Engineer: The target is glucosamine 6-phosphate N-acetyltransferase from Astrocoeniina, possibly just one domain of it. Its sequence is: MFDKQLLKGIDLSKGECRLHESGLSVENPGDNLILRPLGADDYDKERFHAMRSCPGTYYLIVIEDVKLAKLVACGTLVVEQKFIHDTAVRGRIEDIVVDGSCRGNKIGKLIVETLILLGKKLGCYKISLECKDPLLTFYTQFGLKHEDKQNYLCKRFFH

The starting design, a 65-residue minibinder, is: MLDYDVHPSGDIKGALLLALMMVRTYLRRNRREAVPVNFFIDGDPQEPMILSEEVIDALEEELRQ

Predicted structure:
């Protein structure tokens, strides 16, 4: 999806979750695990190329279990250009999927922290997301704050 | 059997499409025709499914429309 060298140098000790105290890093996410960008073999090739053709926009990462030959986490960072802050960009974390068998292994925290730190490395002036109420306590541990009186409005089109 | 916990940010359809991608990857890498999958949406269990590439294709079509 994007150049894997962008993941190089992301330092979990700079994150809020203290994942580095457990011996975890982007380079060592756990036994048999690899954290990497989404590859062309992981997704529909037409959709993959469409997203890849938007430079600086889509940053999808996965955690792969190479022993079990499966993906155990996937997460998305979308980067947007803004008029404010002189060529500033903002990031949005979209959709997280985590293997239920890995819940106690901090994989969900690792993927979210990596996306936040990647967004910071990319020059994002903020990282935001939308979630349901039960997930608020999970996301606030990364330093994300609930902003009162901000509303999410949606108009759906059915084609 | 696969267990995937889906955490949407705004639109459930996008998160479900990613989960279906992960199942398809499993089927292809393990050379399996089908696999039982338990989905959870923000920890809420959904009805278990048996997914093949054919069923995944149909679900993706429905989610994109």
């Amino acid at each position: 999806m994007f150049d894997k060298q962008l993941l190089k140098g992301i330092d979990l000790s700079k994150g809020e979750c203290r994942l580095h105290e457990s011996g975890l890093s982007v380079e060592n996410p756990g036994d048999n695990l690899i954290l990497r960008p989404l590859g062309a073999d992981d997704y529909d090739k037409e959709r993959f190329h469409a997203m890849r053709s938007c430079p600086g926009t889509y940053y999808l990462i996965v955690i792969e279990d190479v022993k079990l030959a499966k993906l155990v986490a996937c997460g998305t960072l979308v980067v947007e250009q803004k008029f404010i802050h002189d060529t500033a960009v903002r990031g949005r974390i979209e959709d997280i999927v985590v293997d239920g068998s890995c819940r106690g292994n901090k994989i969900g925290k690792l993927i979210v922290e990596t996306l936040i730190l990647l967004g910071k490395k990319l020059g994002c002036y903020k990282i935001s997301l939308e979630c349901k109420d039960p997930l608020l306590t999970f996301y606030t541990q990364f330093g994300l704050k609930h902003e009162d009186k901000q509303n999410y409005l949606c108009k759906r089109f059915f084609h | 059997m696969l267990d995937y916990d889906v955490h949407p940010s705004g639109d459930i359809k996008g998160a479900l499409l990613l989960a279906l991608m992960m199942v398809r990857t499993y089927l292809r890498r393990n050379r399996r025709e089908a696999v039982p999958v338990n989905f959870f949406i923000d920890g809420d269990p959904q009805e278990p499914m048996i997914l093949s590439e054919e069923v995944i294709d149909a679900l993706e079509e429905e989610l994109r429309q």

What site does it occupy?

Analyst: The binder's first strand pairs with the target's backbone around I96, V98 and G100. The following loop passes target E130, and the first helix lies across target L71, C74 and V97, reaching Y43 and A69. All structures and binding outcomes here are predictions, with no experimental measurements behind them.

Engineer: The first trial changes P to S at position 8, a binder loop residue that grazes target D95 and E130. What is the effect on affinity?

Analyst: Predicted affinity increases, making this the incumbent. S8 only brushes target E130, C131 and K132, but binder H7 gains packing on target F138 and a hydrogen bond to Y139. Binder D3 gains a salt bridge to target R103, while binder S9 loses two hydrogen bonds. Removing proline's constraint may let the loop settle differently.

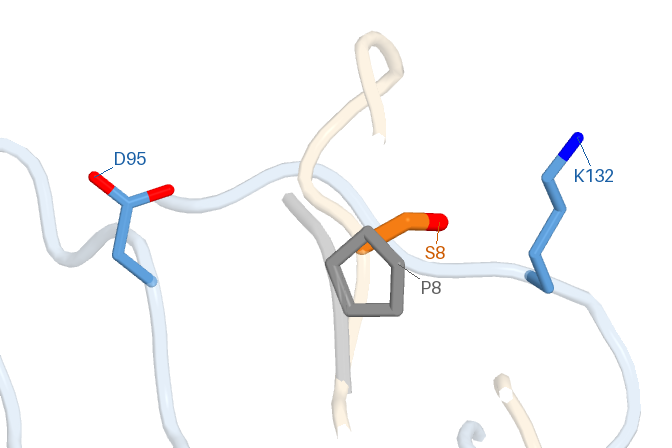
P to S at position 8 near target D95 and K132, with the old side chain gray, the new one orange and target residues blue. The close-ups each come from a single predicted structure, whose polar contacts are dashed; a bond that most other predictions lack is treated as absent in the text.

Engineer: Take S to G at position 9 with T to V at position 25. The serine touches target E94 and bonds to D95's backbone; the helix threonine touches target L71 and bonds to D42's backbone. Does the pair help or hurt?

Analyst: It helps in the prediction, and both mutations carry forward. V25 packs against target D42 and L71. G9 makes little contact, but binder G10 trades a backbone hydrogen bond to target R156 for one to E130. A more flexible loop or a more hydrophobic helix face could be responsible.

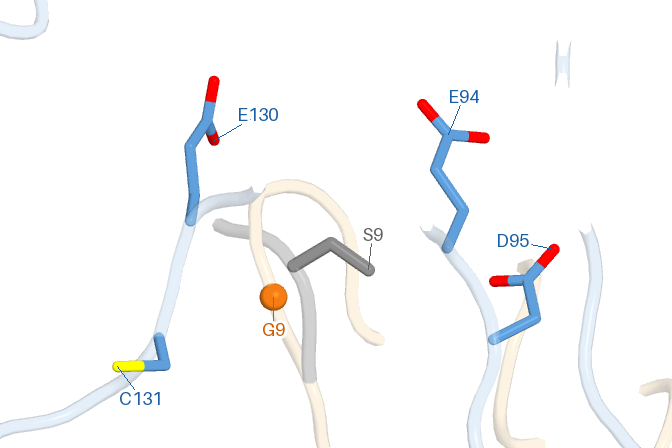
S to G at position 9, with target E94, D95, E130 and C131.

Engineer: Is M to Q at position 21 an improvement? This helix methionine rests against target L38, D42, Y43 and L71.

Analyst: No, a predicted regression, so the incumbent stays. Q21 retains only target Y43. A polar amide probably suits this largely hydrophobic patch less well than methionine.

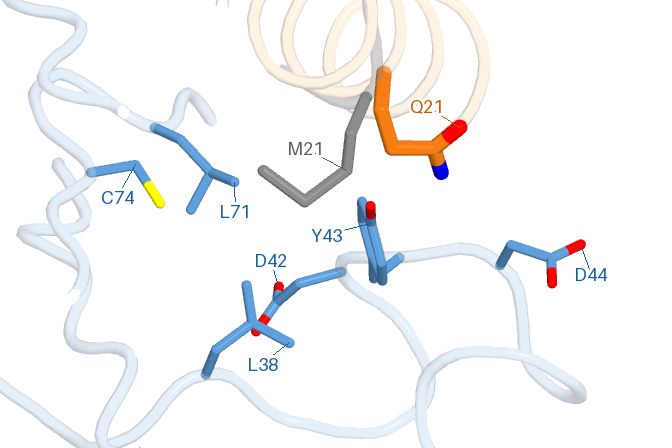
M to Q at position 21, with target L38, D42, Y43 and L71.

Engineer: Evaluate N to M at position 30, where the binder's helix hydrogen-bonds to the backbone of target A69.

Analyst: Computed affinity decreases, and the mutation is dropped. M30 merely skims target L68 and A69. Its side chain cannot donate that hydrogen bond and apparently finds little packing in exchange.

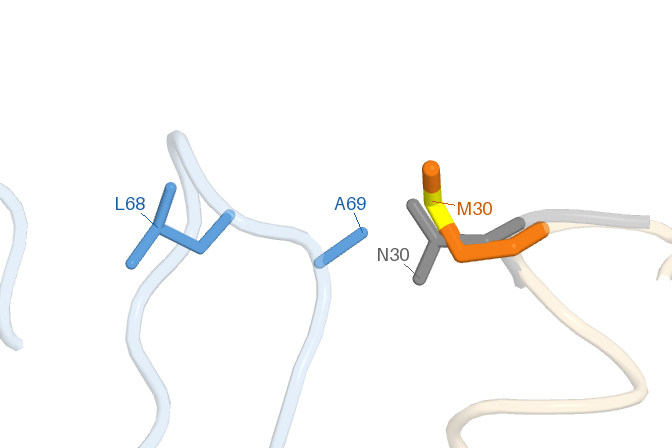
N to M at position 30, with target L68 and A69.

Engineer: What about A to S at position 19 with Q to M at position 65? The alanine sits against target V97, and the terminal glutamine has no steady contact.

Analyst: The pair is predicted to hurt, so neither stays. S19 still meets target V97, M65 grazes target H159, and binder D5 loses a salt bridge to target R103. A hydroxyl against valine may be unfavorable, but neither mutation is isolated.

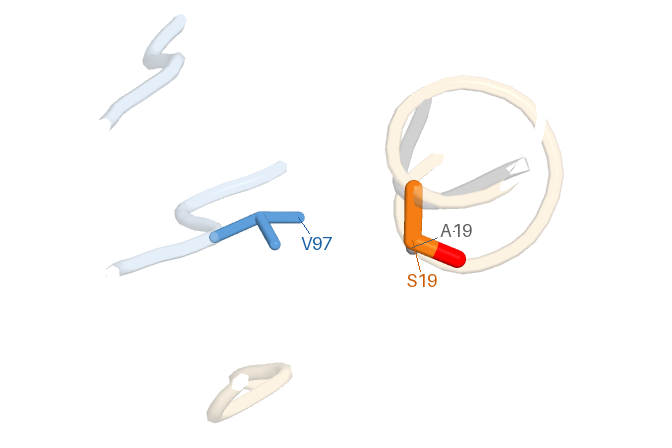
A to S at position 19, with target V97.

Engineer: Does N to H at position 30 improve binding? Again, the asparagine bonds to target A69's backbone.

Analyst: No; modelled binding is about the same, and N30 remains. H30 packs on target A69 and bonds to the backbones of both L68 and A69. Preserving the A69 bond may be what matters.

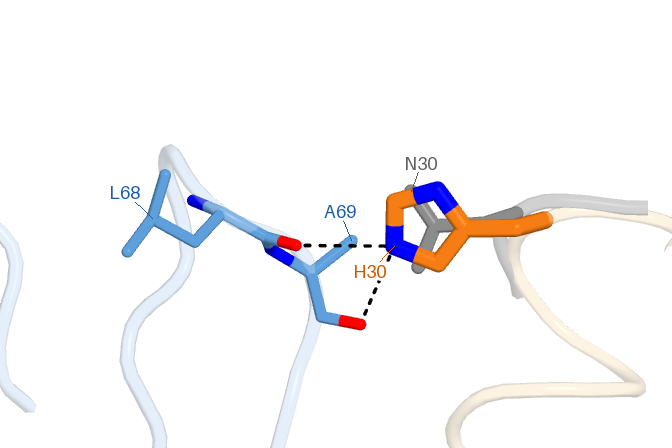
N to H at position 30, with target L68 and A69.

Engineer: Evaluate G to N at position 9 with A to K at position 19. The glycine lightly touches target E130 and C131; the alanine contacts target V97.

Analyst: Predicted affinity falls sharply, and both are discarded. N9 bonds to target Y139 and E130's backbone, but binder G10 loses its own E130 bond. K19 has almost no contact with target V97. The loop may be displaced, the long charged lysine may fit poorly, or both.

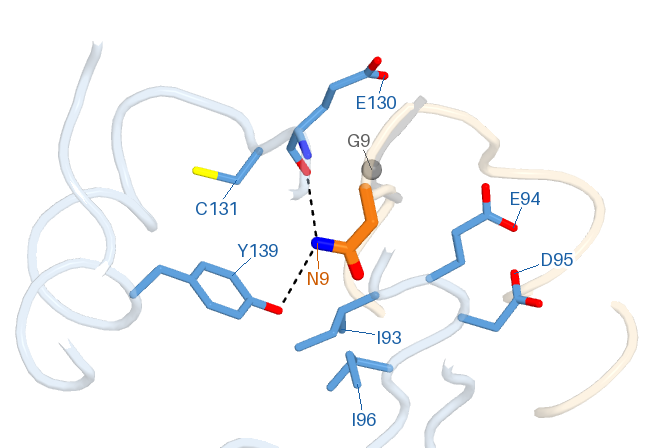
G to N at position 9, with target residues including E130, C131 and Y139.

Engineer: Do D to E at position 3 and H to Y at position 7 help or hurt? The aspartate pairs with target G100 and forms a salt bridge with R103. The histidine pairs with target I96, packs on it, L135, F138 and Y139, and hydrogen-bonds to Y139.

Analyst: Neither, by the prediction, so the incumbent stands. E3 keeps the pairing and salt bridge. Y7 keeps target I96 and L135 but loses F138 and Y139. The surviving backbone bonds may explain the tolerance.

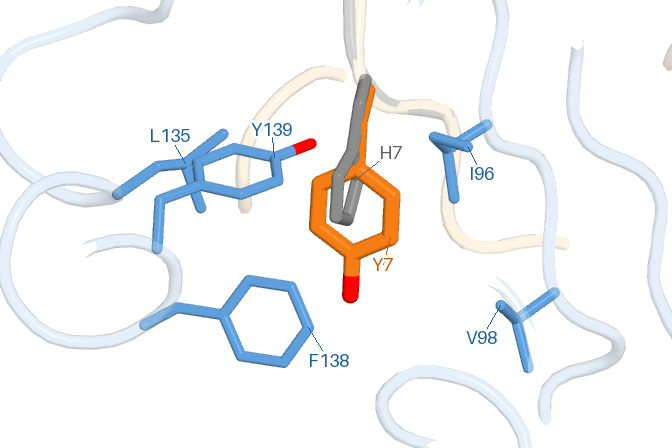
H to Y at position 7, with target I96, L135, F138 and Y139.

Engineer: Is G to H at position 9 with M to I at position 22 an improvement? The glycine brushes target E130 and C131, while the methionine spans target L71 through C74 and V97.

Analyst: No, a large predicted regression, and neither is kept. H9 packs on target E94, I96, L129 and Y139 and adds hydrogen bonds, yet binder G10 again loses its bond to target E130. I22 reaches only target L71 and V97. The new contacts apparently cannot offset a disturbed loop, thinner helix packing, or both.

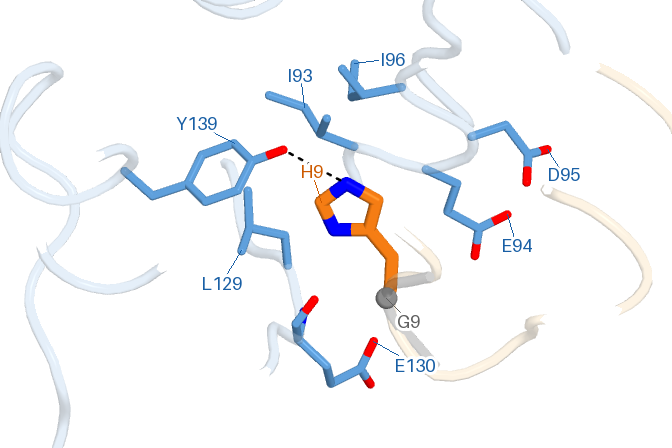
G to H at position 9, with target E94, I96, L129, E130 and Y139.

Engineer: Evaluate D to A at position 3 with L to I at position 17. The aspartate has its contacts with target G100 and R103; the helix leucine hardly reaches target Y43.

Analyst: Predicted affinity increases, giving a new incumbent with both mutations. I17 packs against target Y43. A3 keeps the G100 contacts, although binder positions 3 and 5 both lose salt bridges to target R103. Those bridges seem dispensable, and the added packing may help, though credit cannot be divided.

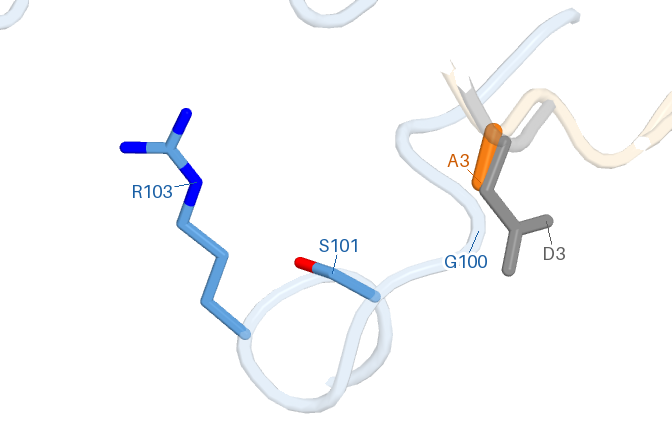
D to A at position 3, with target G100, S101 and R103.

Engineer: How do A to D at position 3 and Y to F at position 4 fare? The alanine pairs with and packs on target G100. The tyrosine touches target V97 and bonds to L71's backbone.

Analyst: They are expected to hurt and are dropped. D3 keeps the pairing without regaining its salt bridge. F4 packs on target V97 and D99 but lacks a hydroxyl for the L71 bond, a plausible part of the cost.

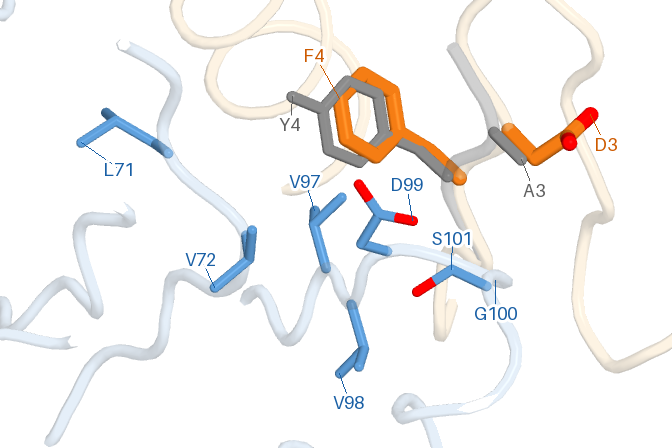
Y to F at position 4 and A to D at position 3, with target residues including L71, V97, D99 and G100.

Engineer: Does G to S at position 9 with D to N at position 42 improve binding? The glycine skims target E130 through K132, and this binder loop aspartate rests on target K132 and L135.

Analyst: No, computed binding worsens, so the incumbent stays. S9 packs on target E130, while binder G10 loses its bonds to target E130 and Y152. N42 keeps both contacts but removes a negative charge near the lysine. Either could matter, though every replacement of G9 so far coincides with losing that E130 bond.

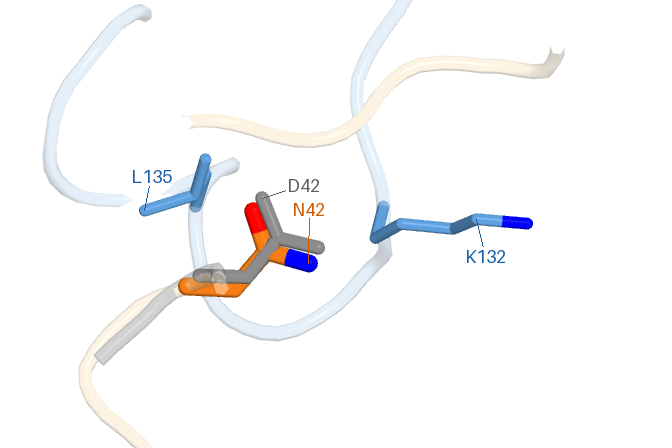
D to N at binder position 42, with target K132 and L135.

Engineer: Evaluate A to L at position 3 with A to V at position 19. These alanines touch target G100 and V97, respectively.

Analyst: Modelled affinity drops steeply, and both alanines remain. The larger residues keep those contacts, but binder Y4 loses its bond to target L71, and binder G10 loses those to target E130 and Y152. Extra bulk may shift the binder, though the local contacts do not show how.

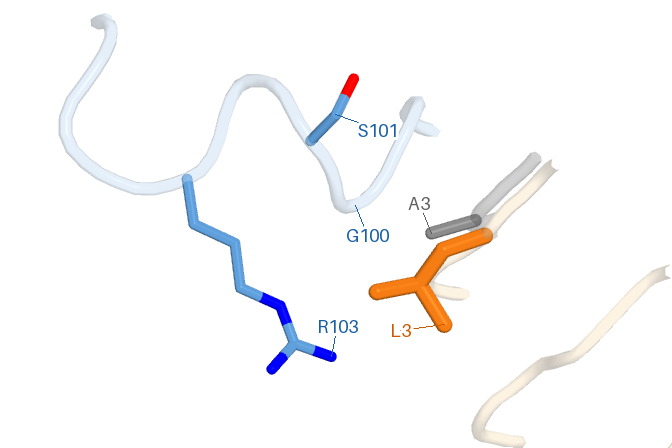
A to L at position 3, with target G100, S101 and R103.

Engineer: Does A to D at position 3 with L to Y at position 18 help or hurt? The alanine meets target G100; the helix leucine lies against target C74 and D95.

Analyst: It hurts in the prediction and is set aside. D3 keeps the G100 contacts. Y18 adds target L60, but binder A15 stops packing on target D95. The ring may crowd the helix, although the aspartate could also contribute.

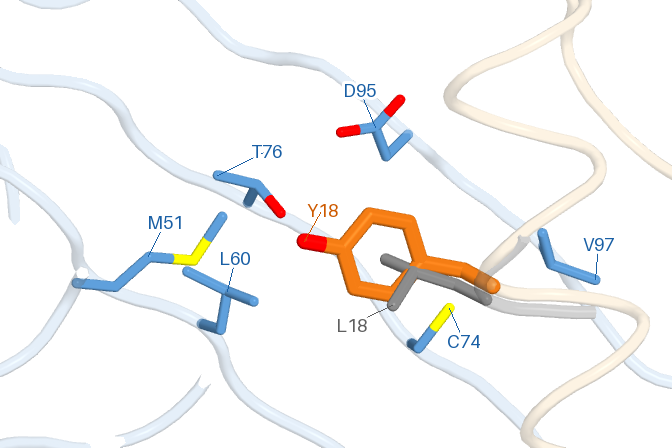
L to Y at position 18, with target residues including L60, C74 and D95.

Engineer: Is G to S at position 10 with M to F at position 22 an improvement? The glycine's backbone bonds to target E130 and Y152. The methionine now covers target L71, V72, A73 and V97.

Analyst: No, a predicted regression, leaving the incumbent unchanged. S10 keeps target Y152 but swaps E130 for E94. F22 retains the packing and adds target C74, while binder A15 loses its backbone bond to target D95. Either larger side chain could be nudging the binder out of position.

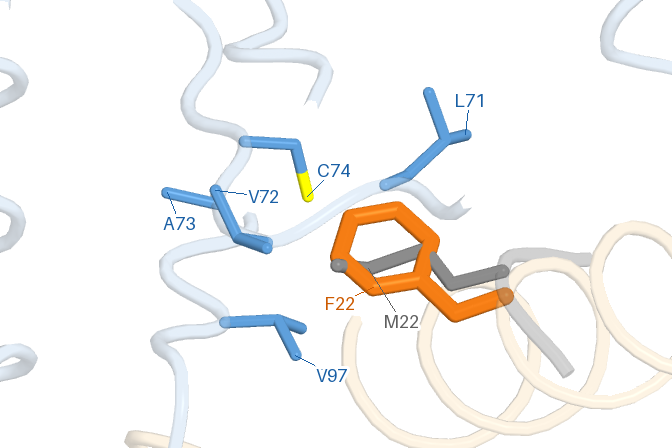
M to F at position 22, with target L71, V72, A73, C74 and V97.

Engineer: Evaluate N to Q at position 30, the asparagine bonded to target A69's backbone.

Analyst: Expected affinity decreases, so N30 stays. Q30 bonds to target L68's backbone instead, and binder Y4 loses its bond to target L71. The A69 bond appears important: histidine keeps it and holds level, while methionine and glutamine lose it and fall behind.

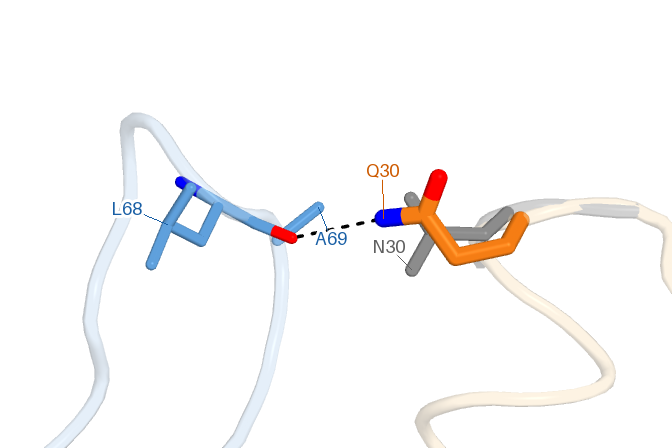
N to Q at position 30, with target L68 and A69.

Engineer: Do D to V at position 5 and R to E at position 29 help or hurt? The aspartate pairs with target V98. The helix arginine touches target A69 and forms salt bridges with target D42 and E64, near the positively charged R36.

Analyst: They are predicted to hurt badly, and neither is kept. V5 preserves the pairing, but E29 retains only target A69, and binder Y4 loses its bond to target L71. Placing a negative charge beside two acidic residues is the likeliest cause, though it is not isolated.

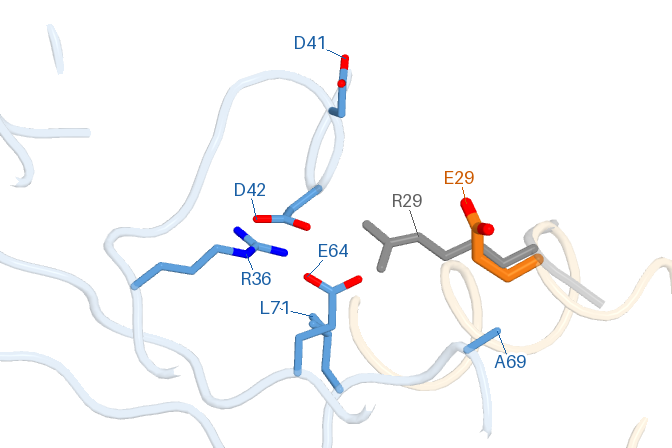
R to E at position 29, with target R36, D42, E64 and A69.

Engineer: Which design is best overall?

Analyst: The incumbent carrying A3, S8, G9, I17 and V25. It is predicted to bind far better than the start, with a confidently modelled interface. Its sequence is: MLAYDVHSGGDIKGALILALMMVRVYLRRNRREAVPVNFFIDGDPQEPMILSEEVIDALEEELRQ

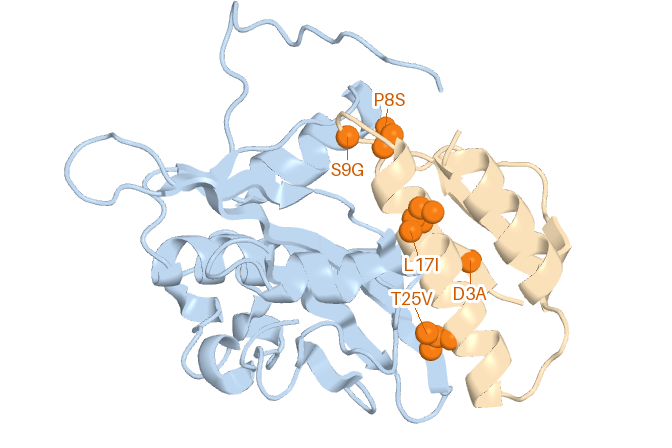
The final complex, with the target pale blue, the binder pale orange and side chains that differ from the start as orange spheres.

Engineer: What does this target want from a binder?

Analyst: The predictions favor backbone pairing from binder positions 3, 5 and 7 to target G100, V98 and I96, with Y4 bonding to target L71. In the binder's loop, they favor serine over proline at 8, and glycines at 9 and 10, letting G10 reach target E130 and Y152.

On the binder's helix, they favor hydrophobic I17, L18, M21, M22 and V25, a small A19 against target V97, a positive R29 facing target D42 and E64, and a donor at 30 that reaches target A69's backbone.

They disfavor glutamine at 21 and losing the A69 bond. More tentatively, since these mutations come in pairs, they disfavor side chains at 9 or 10, bulk at 3, 18 or 19, isoleucine or phenylalanine at 22, and an acid at 29.